Mutating a nanobody against a Nudix hydrolase domain

The target is a Nudix hydrolase domain-containing protein from the Parcubacteria group.

Target sequence: MITPSLSDLDQIRNAGFRPQIVGCLLADKKILFVYKKEHELWQLPQGGIDNKETLEQAFFREMAEELGAELVISISKELQVVGEDEMKFSAAKQGSRELKNDAGKEIFMVGKKYFFVAVQVKAEVFDLANSEFNDFEWSTFEEAEKLCKKIYQHEKKRVTLKALGQLQTSGLL

Starting nanobody, numbered sequentially along the chain: QVQLQESGGGLVQAGGSLRLSCAVSGITVSTADMYWYRQAPGKQRELVAIILDFGLTIYADSAKGRFTISRDNTKNTVYLQMDNLKPEDTAVYYCNAEYGGVNYWGQGTQVTVSS

Here is the predicted structure of the unmutated complex.
């Protein structure tokens, strides 16, 4: 039982964490990584789960927004949550970002709660022109580990490596 | 037997509006992913809008802010409301349903936008 309900997601907000999805888009045992030159950052596509939004709804909304509507056609509807992790902000950053629960109450935000969401994608040409990213790679597990070593932000590297480990343990990557 | 029938196309002046309908039989629209595509002469068919079976709508960049996909489950019909039409929107518009791994297509309806 690792797919959170709407109530589970709101309890996460009440505990001070913004729930997030991490998109693990898989084709032929390769995972999609994207690159944003502005931050010199390779990452898995990801985004927040909005209030009163299911994990499935958030996943498809974020993938369409970040990667373009045409990619959505290629994504299987069979989502699998393969793991989770959380990250607490440093004390200096806690409370600096807005977080509200489903009732509209302001919550002191202390971190993020990540859900690693795996889906199969048909091997189709990914069109950067419709995305917010500057480059991409369909990576084997070994290639993805090398990309993760380039992530200079310690917690982002740790969370991304945990996602890769969960995928390998599940036989997906 | 699944059938899709588009209607509502026609000739309209730039800046005008049209509402396309896709009447569906043989399946329930709320159990399928429903799509609008269009094809201009000499061009490849392109995605316009999606309504997924759980209700999420997704739009191609060319349609955002001007077009709205919706469905009426009591009439088993999908709509495409097209506002602020431009000559570049001139195309045959096709309804498509994905159900059980199979794609079903309508015959298309012509939309022509004049200056």

All structures and binding effects here are computed, and would need confirming by experiment.

The first step combines Phe54→Ile in the binder's CDR2 with Gly101→Lys in CDR3. In terms of predicted binding, the pair improves on the starting design. Phe54 lies against the target's helical residues Glu56, Gln57 and Phe60. The smaller isoleucine gives up Phe60 but keeps the others, and a backbone hydrogen bond to Gln57 appears. Position 101 makes no lasting contact before or after. This step cannot divide the credit, and both mutations enter the running best.

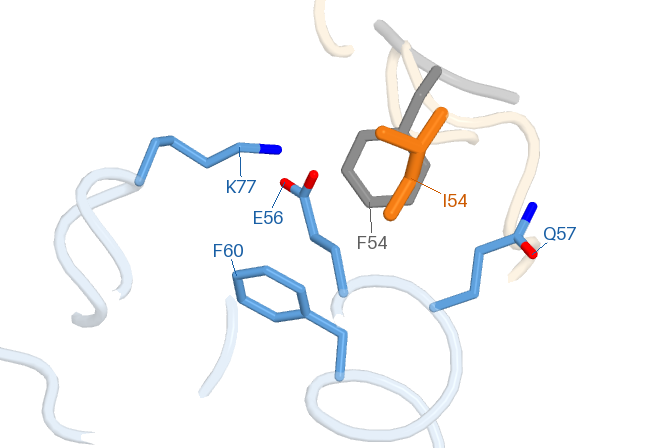
Phe54→Ile beside target Glu56, Gln57, Phe60 and Lys77, with the old side chain gray, the new one orange and target residues blue. The close-ups each come from a single predicted structure, whose polar contacts are dashed; only those that persist from model to model count as bonds in the text.

Should the binder carry Asp33→Ser in CDR1 and Tyr59→Glu in CDR2, its affinity is expected to fall sharply, and no reliable complex emerges. Asp33 forms a salt bridge with Lys77 in a target loop, whereas Tyr59 only grazes target Ala69. Losing the charge pair is the likelier cause, though the mutations are not separated.

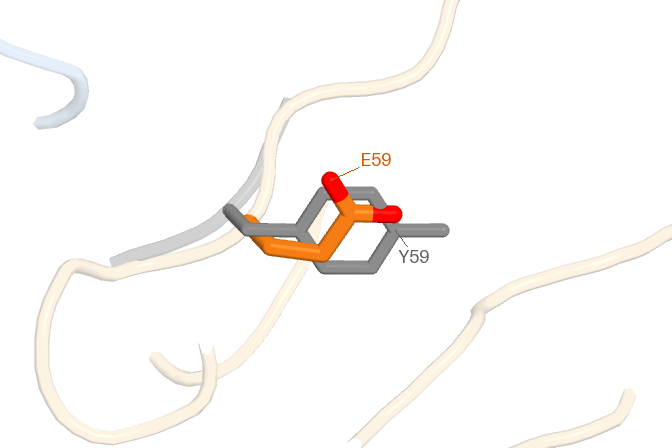
Tyr59→Glu, overlaid on the earlier pose, with no target residue near enough to draw.

Following Ile50→Asn in CDR2, the modelled complex is far less stable, and the binder's placement becomes uncertain. Ile50 rests on target Val72. A polar amide is probably a poor substitute here, since it would shed water without finding a hydrogen-bonding partner on the valine side chain.

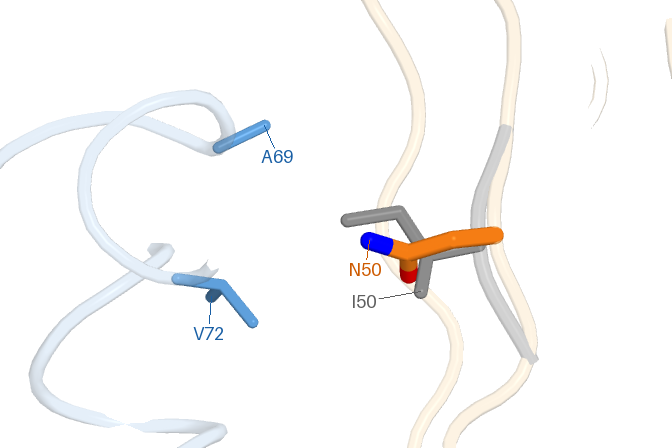
Ile50→Asn, overlaid on the earlier pose, near target Ala69 and Val72.

Upon Asp33→Asn together with Leu56→Ala in CDR2, the complex is predicted to form much less readily, with no dependable binding orientation. Asparagine keeps the shape of Asp33 but lacks the charge that attracts Lys77. Alanine removes most of the side chain that covers target Phe60 and Arg61. Either loss could be responsible.

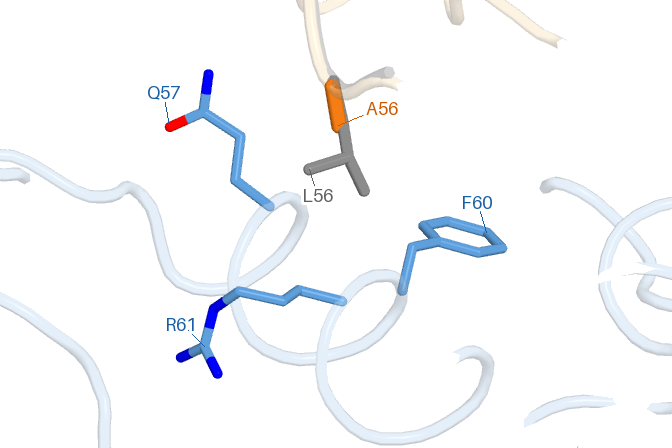
Leu56→Ala, overlaid on the earlier pose, near target Gln57, Phe60 and Arg61.

Once Gly55→Asp is made in CDR2, the computed interaction is strengthened. Neither residue holds a steady contact with the target, but the neighboring binder residue Leu56 now also packs against target Gln57. Replacing a flexible glycine may settle the loop into a better fit. Asp55 joins the running best.

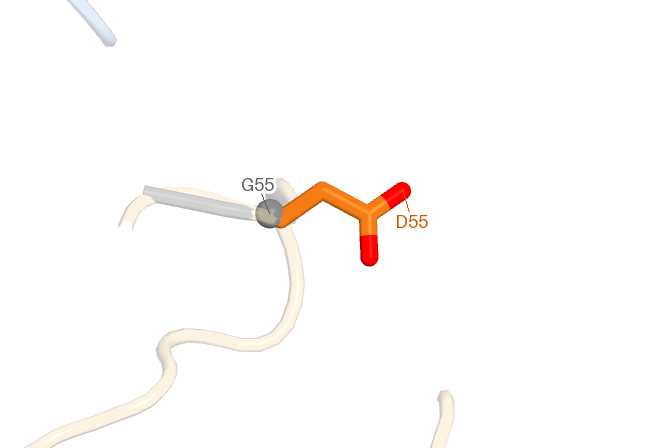
Gly55→Asp, with no target residue near enough to draw.

In terms of predicted binding, Asp53→Ser in CDR2 is an improvement over the running best. The salt bridge from Asp53 to target Lys77 disappears, and serine makes no stable contact of its own. However, Lys77 gains a hydrogen bond from the binder's Tyr35 and a salt bridge from its Glu98. Removing one partner apparently frees the lysine for a better arrangement, and Ser53 is kept.

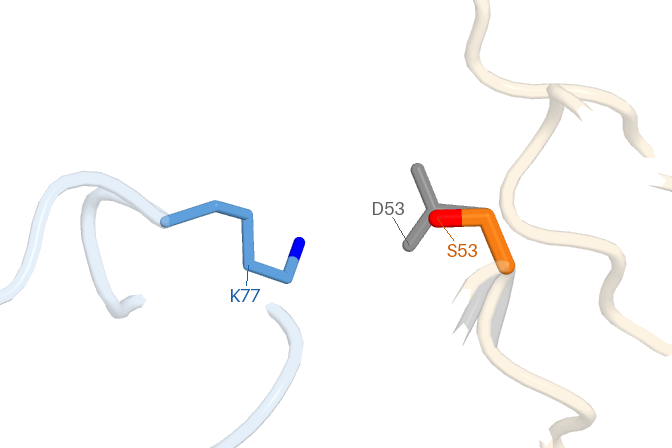
Asp53→Ser near target Lys77.

Should the binder carry the reversion Asp55→Gly, its affinity is expected to fall. Asp55 itself only brushes target Gln57, but without it the binder's Leu56 loses its packing on that residue. This mirrors the earlier gain and supports an indirect role in shaping the loop.

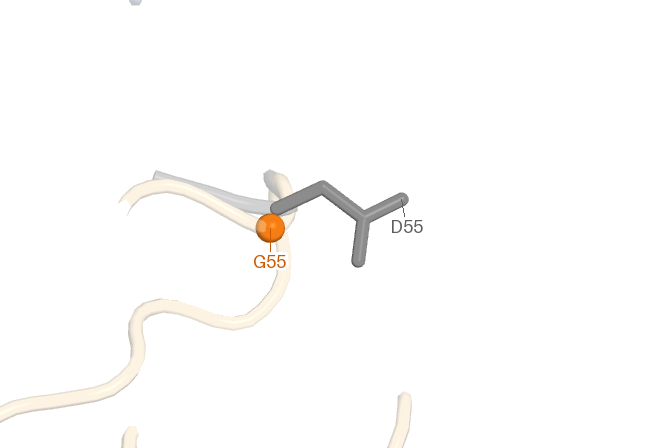
Asp55→Gly, with no target residue in drawing range.

Following Ile58→Val in CDR2, the modelled complex is less stable. Both residues touch the target's Ala64, Ala69 and Val72, so the contact partners do not explain the difference. Valine is one methylene group smaller and presumably fills this hydrophobic patch less completely.

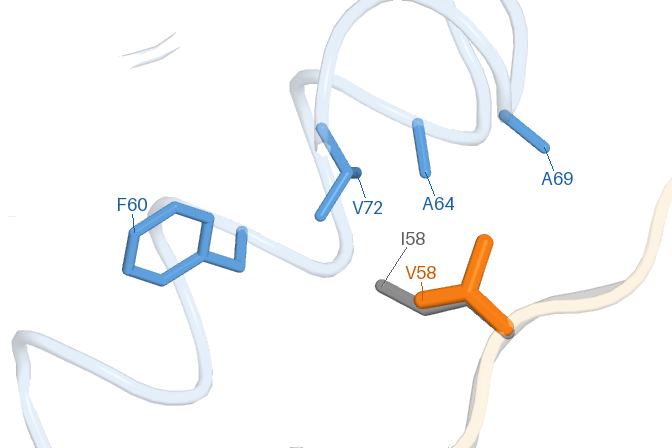
Ile58→Val among target Phe60, Ala64, Ala69 and Val72.

Upon Tyr35→Phe in CDR1 along with Leu56→Glu, the complex is predicted to form far less readily, and no convincing pose is found. Phenylalanine lacks the hydroxyl that can hydrogen-bond to Lys77. Glutamate puts a charge where leucine packs against target Gln57, Phe60 and Arg61. Although it might pair with the arginine, it is ill suited to covering an aromatic ring. The two effects cannot be separated.

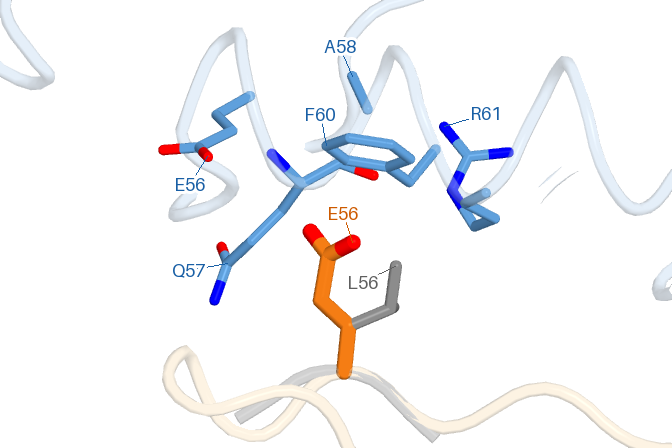
Leu56→Glu, overlaid on the earlier pose, near target Glu56, Gln57, Phe60 and Arg61.

Once the reversion Ile54→Phe is made, the computed interaction is undermined. In the running best, Ile54 now reaches target Phe60 as well as Glu56 and Gln57. Phenylalanine keeps these contacts and the backbone hydrogen bond, but the salt bridge between binder Asp33 and Lys77 is lost. The bulky ring may shift the binder, which suggests that isoleucine contributed to the gain in the first step.

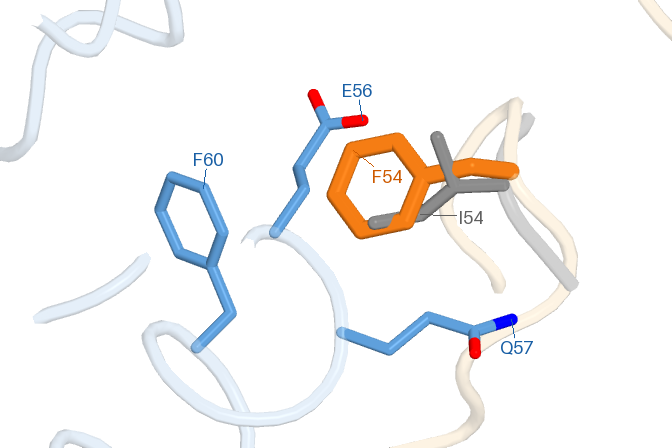
Ile54→Phe beside target Glu56, Gln57 and Phe60.

In terms of predicted binding, Ile54→Leu is a long way behind the running best. Leucine retains the same partners and backbone hydrogen bond, while the binder's Leu56 loses contact with Gln57. That hardly explains so large a drop. Since both leucine and phenylalanine fall short, branching close to the backbone may matter here.

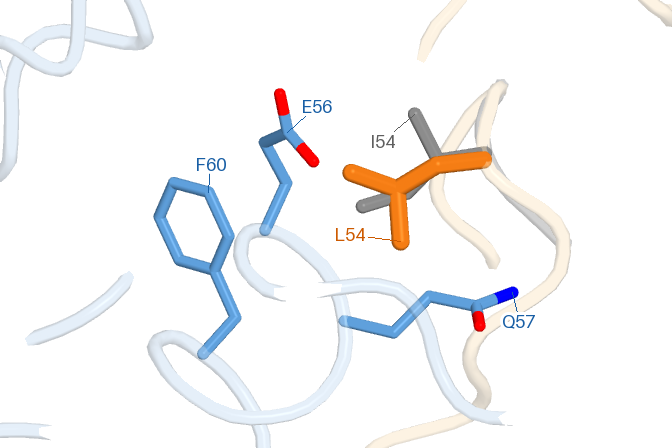
Ile54→Leu beside target Glu56, Gln57 and Phe60.

Should the binder carry Asp33→Gln, its affinity is expected to fall steeply, with no trustworthy pose remaining. Glutamine is longer and neutral, so it cannot reproduce the salt bridge to target Lys77. Made alone, this mutation shows that position 33 is sensitive, probably because its charge anchors the lysine.

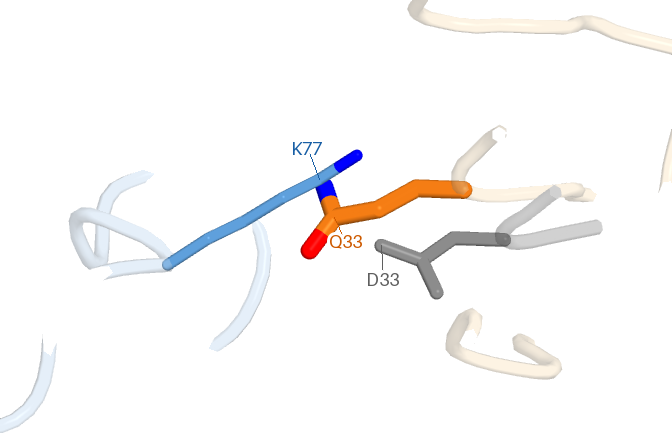
Asp33→Gln near target Lys77.

Following Ile58→Ala, the modelled complex is much less stable. Alanine loses target Val72 and only skims Ala64 and Ala69. The binder's Ile50 picks up Ala69, but its Tyr35 no longer bonds to Lys77 and its Leu56 leaves Gln57. From isoleucine through valine to alanine, the penalty grows as the side chain shrinks, suggesting that this position seats the wider interface.

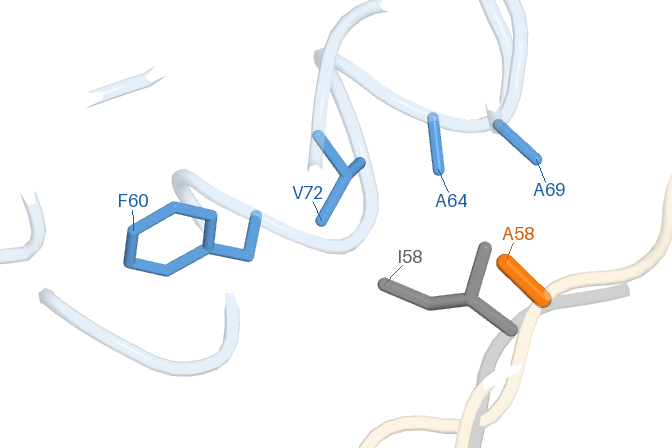
Ile58→Ala among target Phe60, Ala64, Ala69 and Val72.

Upon Ile58→Tyr paired with Glu98→Phe in CDR3, the complex is predicted to form much less readily, and its arrangement is unresolved. Tyrosine may be too large for the patch that isoleucine occupies, while phenylalanine cannot replace the salt bridge from Glu98 to Lys77. Neither can be blamed individually.

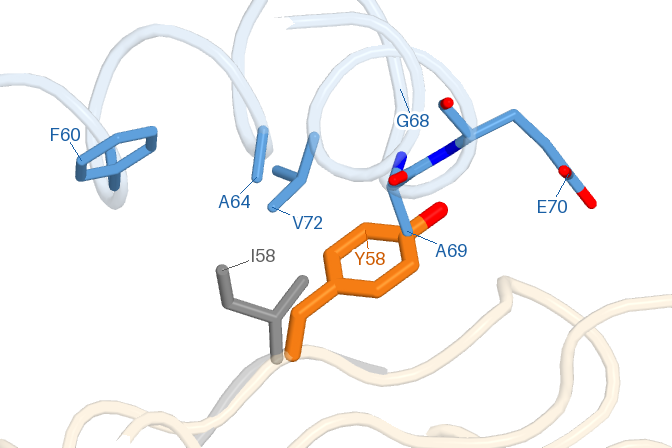
Ile58→Tyr, overlaid on the earlier pose, near target Phe60, Ala64, Ala69 and Val72.

Once Asp33→Tyr and Leu56→Gln are made, the computed interaction is severely undermined, leaving no credible pose. Tyrosine removes a negative charge beside Lys77, and glutamine brings a polar group to the packing against target Phe60. Since Leu56 has changed only alongside other mutations, its own importance remains an inference.

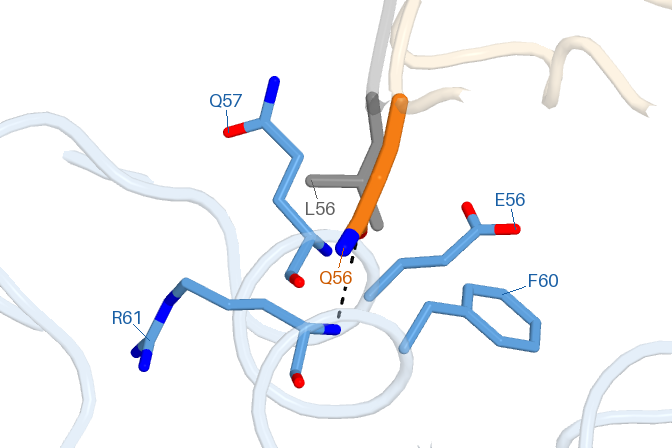
Leu56→Gln near target Glu56, Gln57, Phe60 and Arg61.

In terms of predicted binding, Tyr35→Ser with Lys101→Tyr is a large setback from the running best. Tyr101 gains a hydrogen bond to target Glu78, which Lys101 hardly touches. Serine, however, seems too short to reach Lys77, and the binder's Ile50 loses Val72. These losses appear to outweigh the new bond, though neither mutation is tested alone.

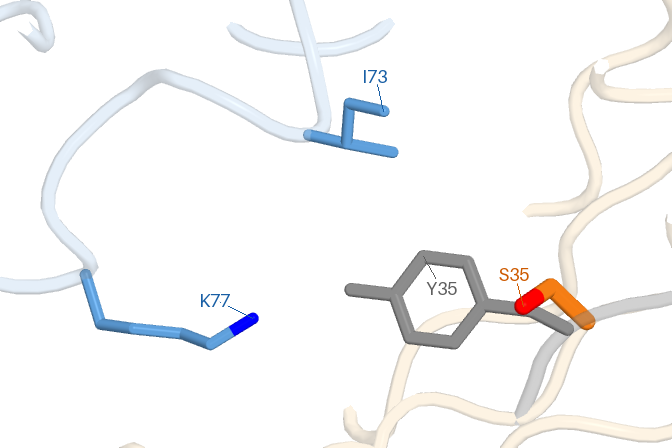
Tyr35→Ser near target Ile73 and Lys77.

The best design overall carries Asp53→Ser, Phe54→Ile, Gly55→Asp and Gly101→Lys. It is predicted to bind far better than the starting nanobody, with moderate confidence in the modelled interface.

Final sequence: QVQLQESGGGLVQAGGSLRLSCAVSGITVSTADMYWYRQAPGKQRELVAIILSIDLTIYADSAKGRFTISRDNTKNTVYLQMDNLKPEDTAVYYCNAEYGKVNYWGQGTQVTVSS

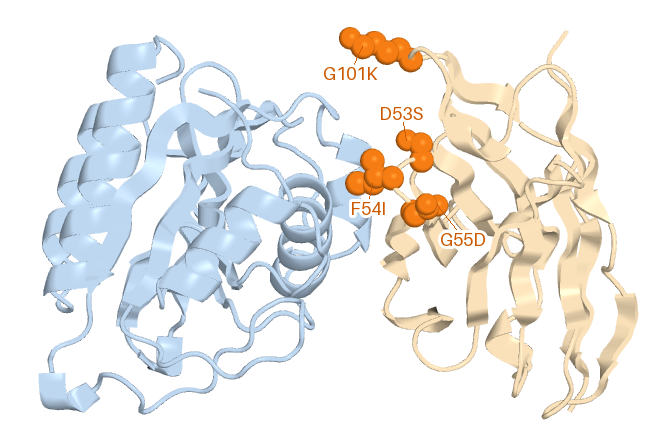
The final complex, with the target pale blue, the binder pale orange and side chains that differ from the start as orange spheres.

For this target, the predictions favor aliphatic side chains against the helical surface. The binder's Ile50 covers target Val72, Ile58 fills the patch of Ala64, Ala69 and Val72, and Ile54 lies against Glu56, Gln57 and Phe60, bonding to Gln57 through the backbone. Binder Leu56 spans Gln57, Phe60 and Arg61, apparently helped by Asp55. Binder Leu52 on Phe60 and framework Leu47 on Ala69 and Glu70 add packing, though neither is varied.

Around target Lys77, the predictions favor acidic residues at binder positions 33 and 98, a tyrosine hydroxyl at 35, and serine over another aspartate at 53. They most clearly disfavor a neutral replacement for Asp33, a polar residue at 50, a smaller one at 58, leucine or phenylalanine at 54, and glycine at 55.